Interviewer: The target is Ragulator complex protein LAMTOR5 from Ciona, possibly one domain of it: METALQEKLKQAIQKPNVSGVICSDMHGLCLGCKGDVSKKLAGPMAAMCEEANKVRVPNSERLLAIAIEAYGSNTDAKTLLVNQTDQVCTGIIKDVRD

The starting antibody Fv, numbered sequentially along each chain, is: VH: EVQLVQSGPELKKPGASVKVSCKASGYTFTYYVINWVRQAPGQGLEWMGWIFPFLGTPTYADDFKGRFVFSLDTSVSTAYLQISSLKAEDTAVYYCERGFAFDNWGQGTLVTVSS VL: DIQVTQSPSSLSASVGDRVTITCITSTDIGYYLNWYQQKPGKVPKLLISGASNLEPGVPSRFSGSGSGTDFTLTISSLQPEDVATYYCLQPLRLPVTFGQGTKVEIK

Predicted complex (target, then binder):
């Protein structure tokens, strides 16, 4: 049923330095995730997309990526990239290395 | 209704420290970044950085790396700005603000540093 | 860093005049520029988002235009309650940067 979403998540996780991916609806319901990411991020991610919509041109198909550095672990620095397409929010966790 | 309520004005001497609070209500505190913005008397607005309560991590603008520390107490939905080794040029109104659109501001906290 | 250069730094105009404020950015930011009004002793208030989107409750005499690097805020007929300092802001890339501000006064 969600084969197309699972394929897109699988493709996204295979990109360089991507350690996690997550999708949610505009209400913060997790639609799927892969890799090193918490489903609990779905709420904050939907909120980020809502905020980003306040700054874009109406009817624009422009994608807005939000980069937030995360240093909560001594192991890795990470960046969260959040984007919205239609009614789906997508979060990508990238490792920040050398 | 989204509200950010800041602590009252502070009068400090050079070399002291100050801690400004910003209590949030009307939304899920961990979902939104909290920005800190400085406005010196008669001057423009200057972004100091932000803190993301979901992750607990701050990001500072270059000019604010050092004496400025952002922190949180999520149990009371409150963000804090601490300024150490206060200088006269730290005299300003300090605003907290929620989110990336800069449309939800606290009322500001005047910090005056005077000998 | 994206530099945001706002002009003029101040202006004085009569009630009913058309007022134009410009912001120029050091790099192409698409439409990601907001305009704020700050009245004396008050917090900044969002007027225009995404270069041209008028916020609810903002009088229609305010309008925004531009894209890329050149942006304009226009007040078509200045009113006494429009005395304020106006700022542009780019929220697209860190560090978030404000223009220097434009102080608008009535003659």
């Amino acid at each position: 049923m969600e084969t197309a979403l699972q394929e897109k998540l699988k493709q996204a996780i295979q990109k360089p330095n991507v350690s996690g991916v997550i999708c949610s609806d505009m209400h913060g319901l997790c639609l799927g995730c892969k890799g090193d990411v918490s489903k609990k991020l779905a709420g904050p991610m939907a909120a980020m997309c809502e905020e980003a919509n306040k700054v874009r041109v109406p009817n624009s198909e422009r994608l807005l990526a939000i980069a937030i550095e995360a240093y909560g672990s001594n192991t890795d620095a990470k960046t969260l990239l959040v984007n919205q397409t239609d009614q789906v929010c997508t979060g990508i966790i990238k490792d920040v290395r050398d | 209704e989204v509200q950010l309520v800041q602590s009252g004005p502070e009068l400090k001497k050079p070399g002291a420290s100050v801690k400004v609070s910003c209590k949030a209500s009307g939304y899920t505190f961990t979902y939104y970044v909290i920005n800190w913005v400085r406005q010196a008397p008669g001057q423009g607005l200057e972004w100091m950085g932000w803190i993301f309560p979901f992750l607990g991590t701050p990001t500072y603008a270059d000019d604010f790396k050092g004496r400025f520390v952002f922190s949180l107490d999520t149990s009371v939905s409150t963000a804090y700005l601490q300024i150490s080794s206060l200088k006269a040029e730290d005299t300003a109104v300090y605003y907290c603000e929620r989110g990336f659109a800069f449309d939800n501001w606290g009322q500001g906290t005047l910090v005056t540093v005077s000998s | 860093d994206i530099q945001v250069t706002q002009s003029p730094s101040s202006l004085s105009a009569s009630v009913g005049d058309r007022v134009t404020i410009t912001c120029i950015t050091s790099t192409d930011i698409g439409y990601y520029l907001n305009w704020y009004q700050q009245k004396p002793g008050k917090v900044p208030k969002l007027l225009i988002s995404g270069a041209s989107n008028l916020e609810p409750g903002v009088p229609s005499r305010f309008s925004g235009s531009g894209s890329g690097t050149d942006f304009t805020l226009t007040i078509s007929s200045l009113q006494p309650e429009d005395v304020a300092t106006y700022y542009c802001l780019q929220p697209l890339r860190l560090p978030v940067t404000f223009g220097q501000g434009t102080k608008v006064e009535i003659k």

How does it sit?

Designer: Every structure and outcome here is computed, not measured. I label binder residues VH or VL; the rest are the target's. VH Y31, VH Y32, VH F52 and VH F54 line a helical stretch from K40 to E51, while VH T57 meets the strand at E69. VH F100 lies between helix and strand, VH R98 and VH D103 form salt bridges with E51 and K54, and VL covers K54 through V57.

Interviewer: The first round is VH F100→I, in CDR-H3. Good idea or bad idea for binding?

Designer: Good idea: predicted affinity rises, and this becomes the baseline. Isoleucine keeps the backbone hydrogen bond to E51 and the packing against E51 and I66, trading M48 for A52. VH W50 also gains I68. A smaller aliphatic side chain may fit here more comfortably than a ring.

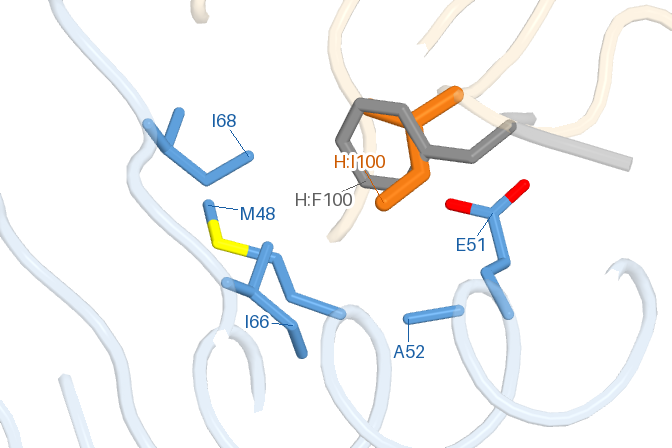
VH F100→I, old side chain gray and new orange, with target M48, E51, A52, I66 and I68 in blue. These views use one predicted model apiece and draw its polar contacts as dashes; the discussion ignores those that don't recur across predictions.

Interviewer: Is the VH T57→S variant, in CDR-H2, a stronger binder?

Designer: No, it's predicted to bind about as well, so the baseline stands. In the baseline, threonine rests against Y71; serine, a methyl shorter, instead hydrogen-bonds to the E69 backbone. The exchange seems even.

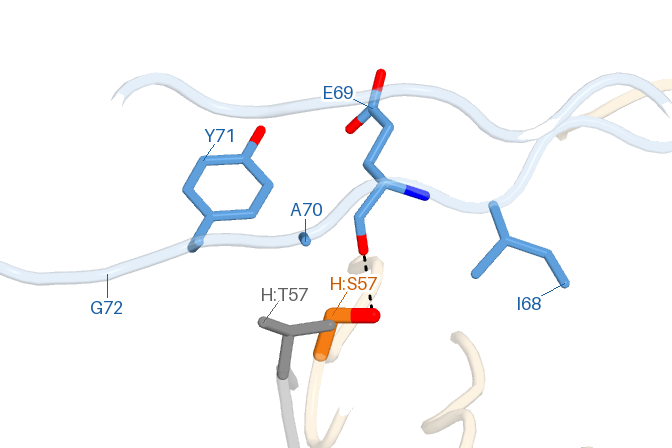
VH T57→S beside target E69, A70 and Y71.

Interviewer: What's the binding outcome of VH F54→S, VL G50→V and VL L94→R together?

Designer: A predicted reduction, so none is kept. The VH F54 ring covers K40, L41 and P44, whereas serine only grazes the last two. VL V50 firms up faint contacts with V55 and V57, and VL R94 newly brushes A67. Losing the ring's nonpolar surface is a plausible cause, but the edits aren't separated.

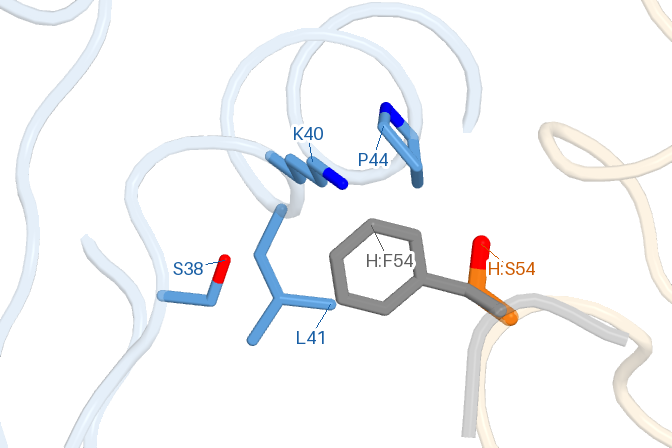
VH F54→S with target K40, L41 and P44.

Interviewer: Claim: the VH T59→I variant and the baseline bind about equally. True or false?

Designer: True, as modelled, and threonine stays. This CDR-H2 residue only skims E69, and isoleucine skims A67 and Y71 too. Added hydrophobicity probably earns little without close packing.

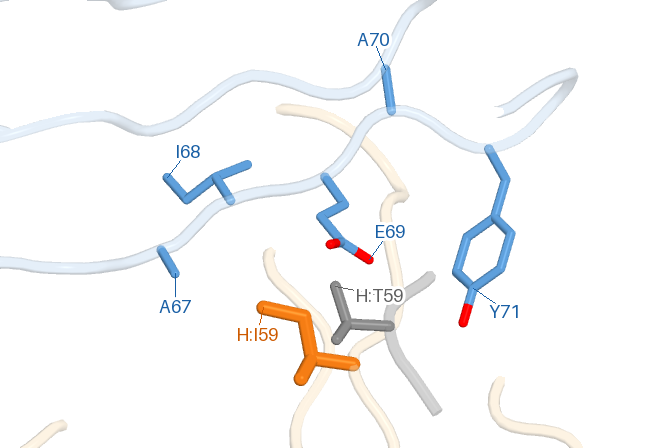
VH T59→I near target A67, E69 and Y71.

Interviewer: Would you expect VH L55→F, also in CDR-H2, to loosen the hold?

Designer: No, it's predicted to tighten it, and we carry it forward. Leucine sits against A70; phenylalanine reaches L41 and L80 as well. The larger ring appears to fill a hydrophobic patch spanning helix and sheet.

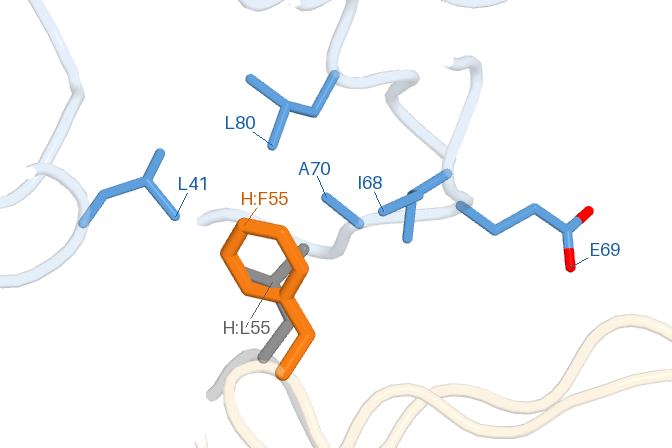
VH L55→F with target L41, A70 and L80.

Interviewer: VH I100→L: good idea or bad?

Designer: Neither, really. Computed binding holds steady, so isoleucine stays. Leucine swaps A52 for M48 and preserves the E51 and I66 contacts. Elsewhere, VH A101 gains K54 while VL Y32 loses R56. Either aliphatic shape seems to suit.

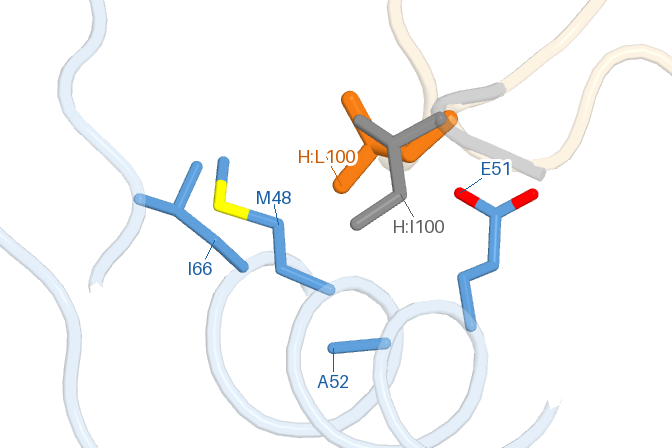
VH I100→L among target M48, E51, A52 and I66.

Interviewer: Do VH Y31→L, VH F52→V and VH A101→R make a stronger binder?

Designer: No, a far weaker one by prediction, and they're dropped. In the baseline, VH Y31 lies over G43, P44 and A47, VH F52 meets P44, M48 and I68, and VH A101 grazes E51 and V55. The variant can't be placed reliably, so its contacts are unknown. Shrinking two rings could hurt, as could crowding in an arginine.

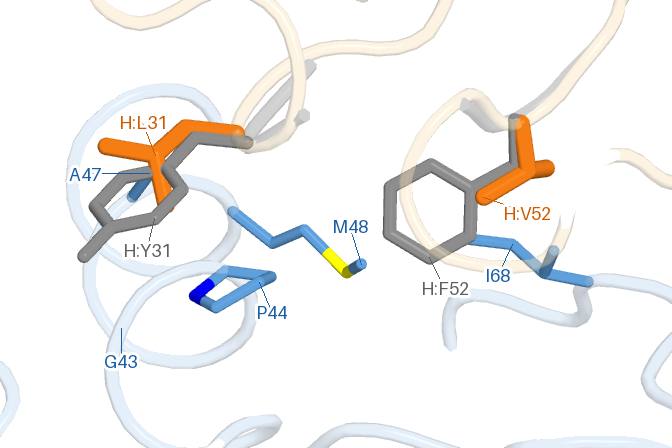
VH Y31→L and VH F52→V, laid onto the earlier design's pose, with target G43, P44, A47, M48 and I68.

Interviewer: What's the outcome of VH F52→M alone?

Designer: No meaningful predicted shift, and the baseline stands. Methionine retains M48 and I68 but lets go of P44, while VH A101 gains K54. A flexible nonpolar chain can apparently stand in for this CDR-H2 ring.

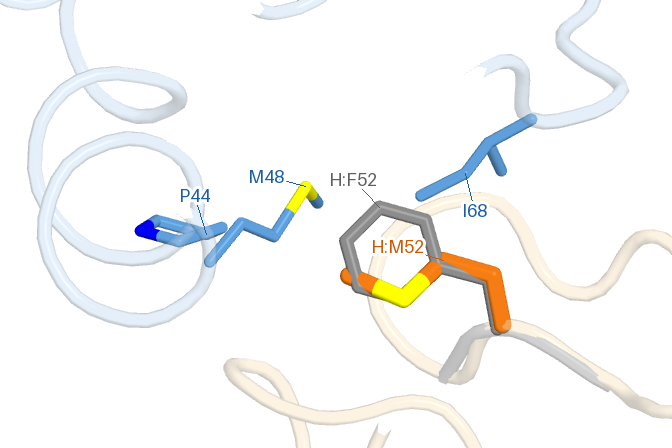
VH F52→M with target P44, M48 and I68.

Interviewer: Claim: a variant with VH Y31→T, VH T59→N and VL S52→G binds like the baseline. True or false?

Designer: False; it's predicted to bind far worse and is discarded. At VH 31, in CDR-H1, threonine only brushes G43, P44 and A47, small residues that let tyrosine lie close against the helix. The other edits give up faint contacts with E69 and V57, and VH A101 gains K54. I suspect the lost ring, though it isn't isolated.

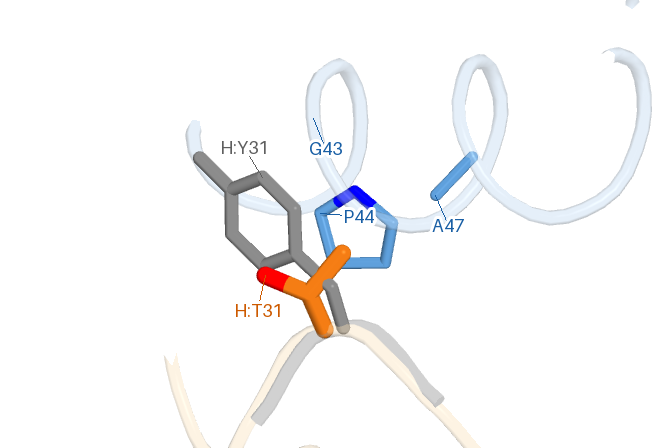
VH Y31→T over target G43, P44 and A47.

Interviewer: Would you expect VH F55→I, VH G99→N and VL Y31→S to loosen the hold?

Designer: Yes, the predicted hold loosens sharply, so we leave them. They replace the ring on L41, A70 and L80, a CDR-H3 glycine skimming E51, and the tyrosine against V57. No trustworthy placement emerges, so contacts can't tell us which edit matters.

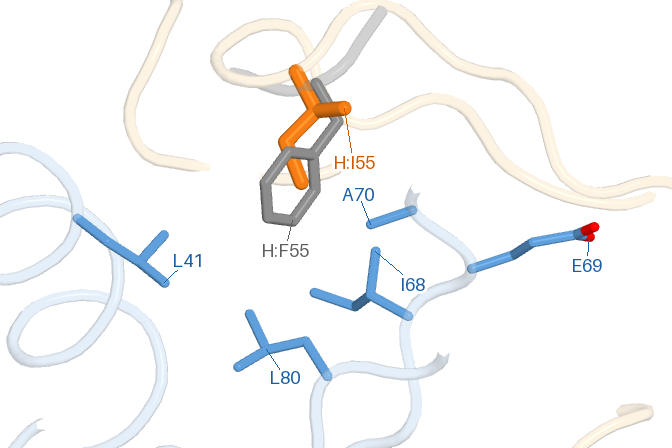
VH F55→I with target L41, A70 and L80.

Interviewer: VH F52→M, VH I100→L and VL I29→G together: good idea or bad?

Designer: Good idea: predicted affinity rises greatly, and all three enter the baseline. As before, VH M52 gives up P44 and VH L100 trades A52 for M48. VL 29, in CDR-L1, has no lasting target contact as either residue. Yet nearby, VL Y31 exchanges packing on V57 for a backbone-to-backbone hydrogen bond with it, and VL L33 forms another with V55. VH F55 also gains I68, and VH D103 no longer sits near the like-charged E51.

Glycine may free CDR-L1 to pair with the target's backbone. But although each VH edit is neutral alone, VL I29→G is never tried alone, so the credit belongs to the combination.

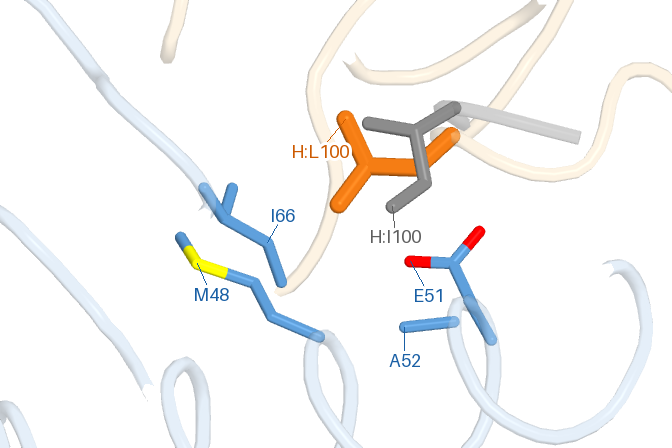
VH I100→L with target M48, E51, A52 and I66.

Interviewer: Is the VL G50→F variant, in CDR-L2, a stronger binder?

Designer: No, it's predicted to be much weaker, and glycine stays. Glycine lightly borders K54 through P58. Phenylalanine presses against V55, R56 and V57, but VL Y31 loses its hydrogen bond to V57, VL Y32 loses R56 and VH L100 loses M48. VH R98 also comes near the like-charged K54. The bulk probably pushes the partners out of register.

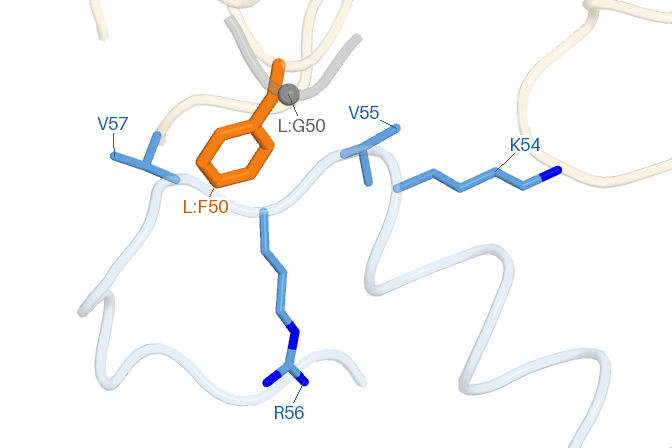
VL G50→F against target K54, V55, R56 and V57.

Interviewer: What's the outcome of VL V96→I, in CDR-L3?

Designer: No real change in the prediction, so valine remains. Neither side chain makes sustained contact with the target, leaving the extra carbon little to do.

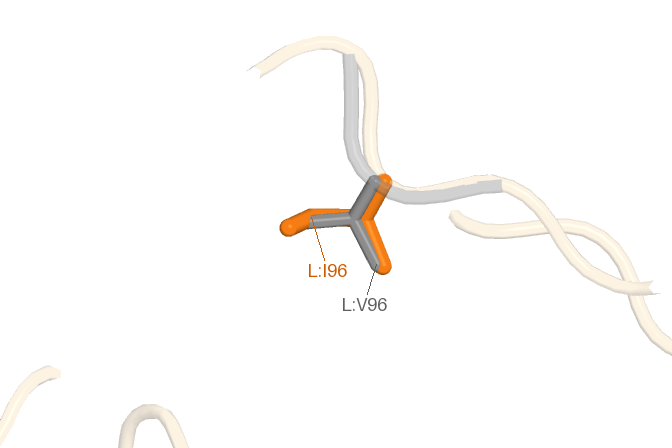
VL V96→I, with no target residue close enough to draw.

Interviewer: Claim: the VH D103→G variant, in CDR-H3, and the baseline bind about equally. True or false?

Designer: True, by prediction, and the baseline stands. Glycine removes the salt bridge to K54, and VL S49 stops packing against that lysine. The contacts don't explain why this costs so little, though exposed salt bridges often contribute only modestly.

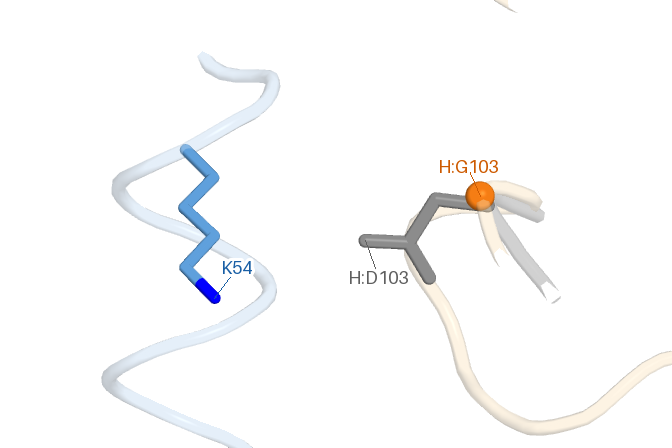
VH D103→G beside target K54.

Interviewer: Would you expect VL R93→F, in CDR-L3, to loosen the hold?

Designer: No, the modelled hold is essentially unchanged, so arginine stays. It has no regular target partner, whereas phenylalanine settles against L64. That added hydrophobic contact may be too peripheral to matter.

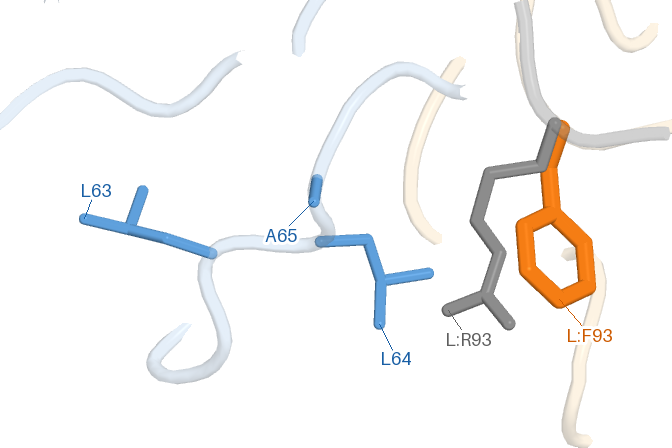
VL R93→F near target L63, L64 and A65.

Interviewer: VL N53→D, in CDR-L2: good idea or bad?

Designer: Neither. Predicted binding stays level, and the edit isn't kept. Both residues only graze K54. Aspartate offers the opposite charge, but no salt bridge appears.

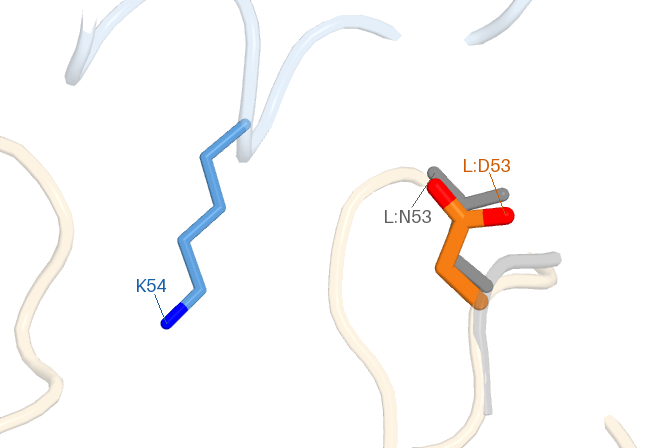
VL N53→D near target K54.

Interviewer: Is the VH F55→H variant a stronger binder?

Designer: No, it's computed to be far weaker, so phenylalanine stays. That ring nestles among L41, I68, A70 and L80; histidine just brushes A70 and Y71, and VH W50 loses I68. A smaller, polar ring seems poorly suited to this greasy patch.

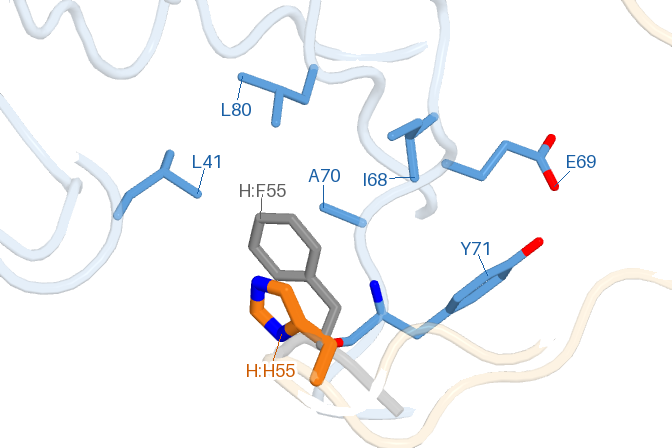
VH F55→H with target L41, I68, A70, Y71 and L80.

Interviewer: Which design is best overall?

Designer: The one carrying VH F52→M, VH L55→F, VH F100→L and VL I29→G. It has a confidently modelled interface and is predicted to bind far better than the start: VH: EVQLVQSGPELKKPGASVKVSCKASGYTFTYYVINWVRQAPGQGLEWMGWIMPFFGTPTYADDFKGRFVFSLDTSVSTAYLQISSLKAEDTAVYYCERGLAFDNWGQGTLVTVSS VL: DIQVTQSPSSLSASVGDRVTITCITSTDGGYYLNWYQQKPGKVPKLLISGASNLEPGVPSRFSGSGSGTDFTLTISSLQPEDVATYYCLQPLRLPVTFGQGTKVEIK

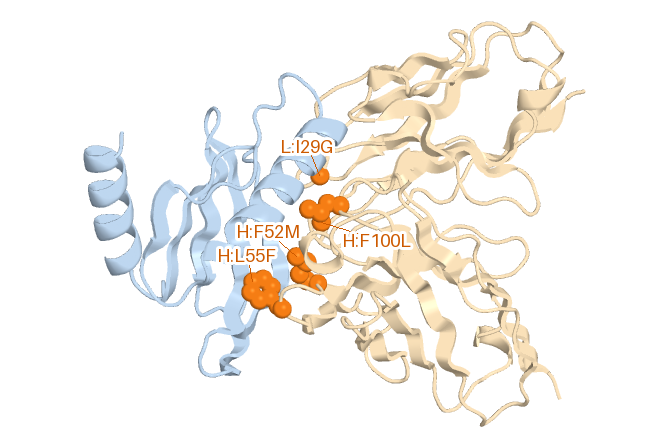
The final complex, target pale blue and binder pale orange, with side chains that differ from the start as orange spheres.

Interviewer: So what does this target want from a binder?

Designer: The predictions favor hydrophobic coverage of its helix and neighboring strands: phenylalanine at VH 55 for L41, I68, A70 and L80, leucine or isoleucine at VH 100 by E51 and I66, and methionine or phenylalanine at VH 52 for M48 and I68. They also favor keeping VH Y31 and VH F54 over P44, though those are only changed alongside other edits.

In VL, they favor CDR-L1 pairing with the backbone of V55 and V57, seen with glycine at VL 29, and room left by glycine at VL 50. Charge changes near K54 and extra hydrophobic contact at the rim make little predicted difference. Avoid bulk at VL 50, a polar ring at VH 55, and stripping the aromatics that cover the helix.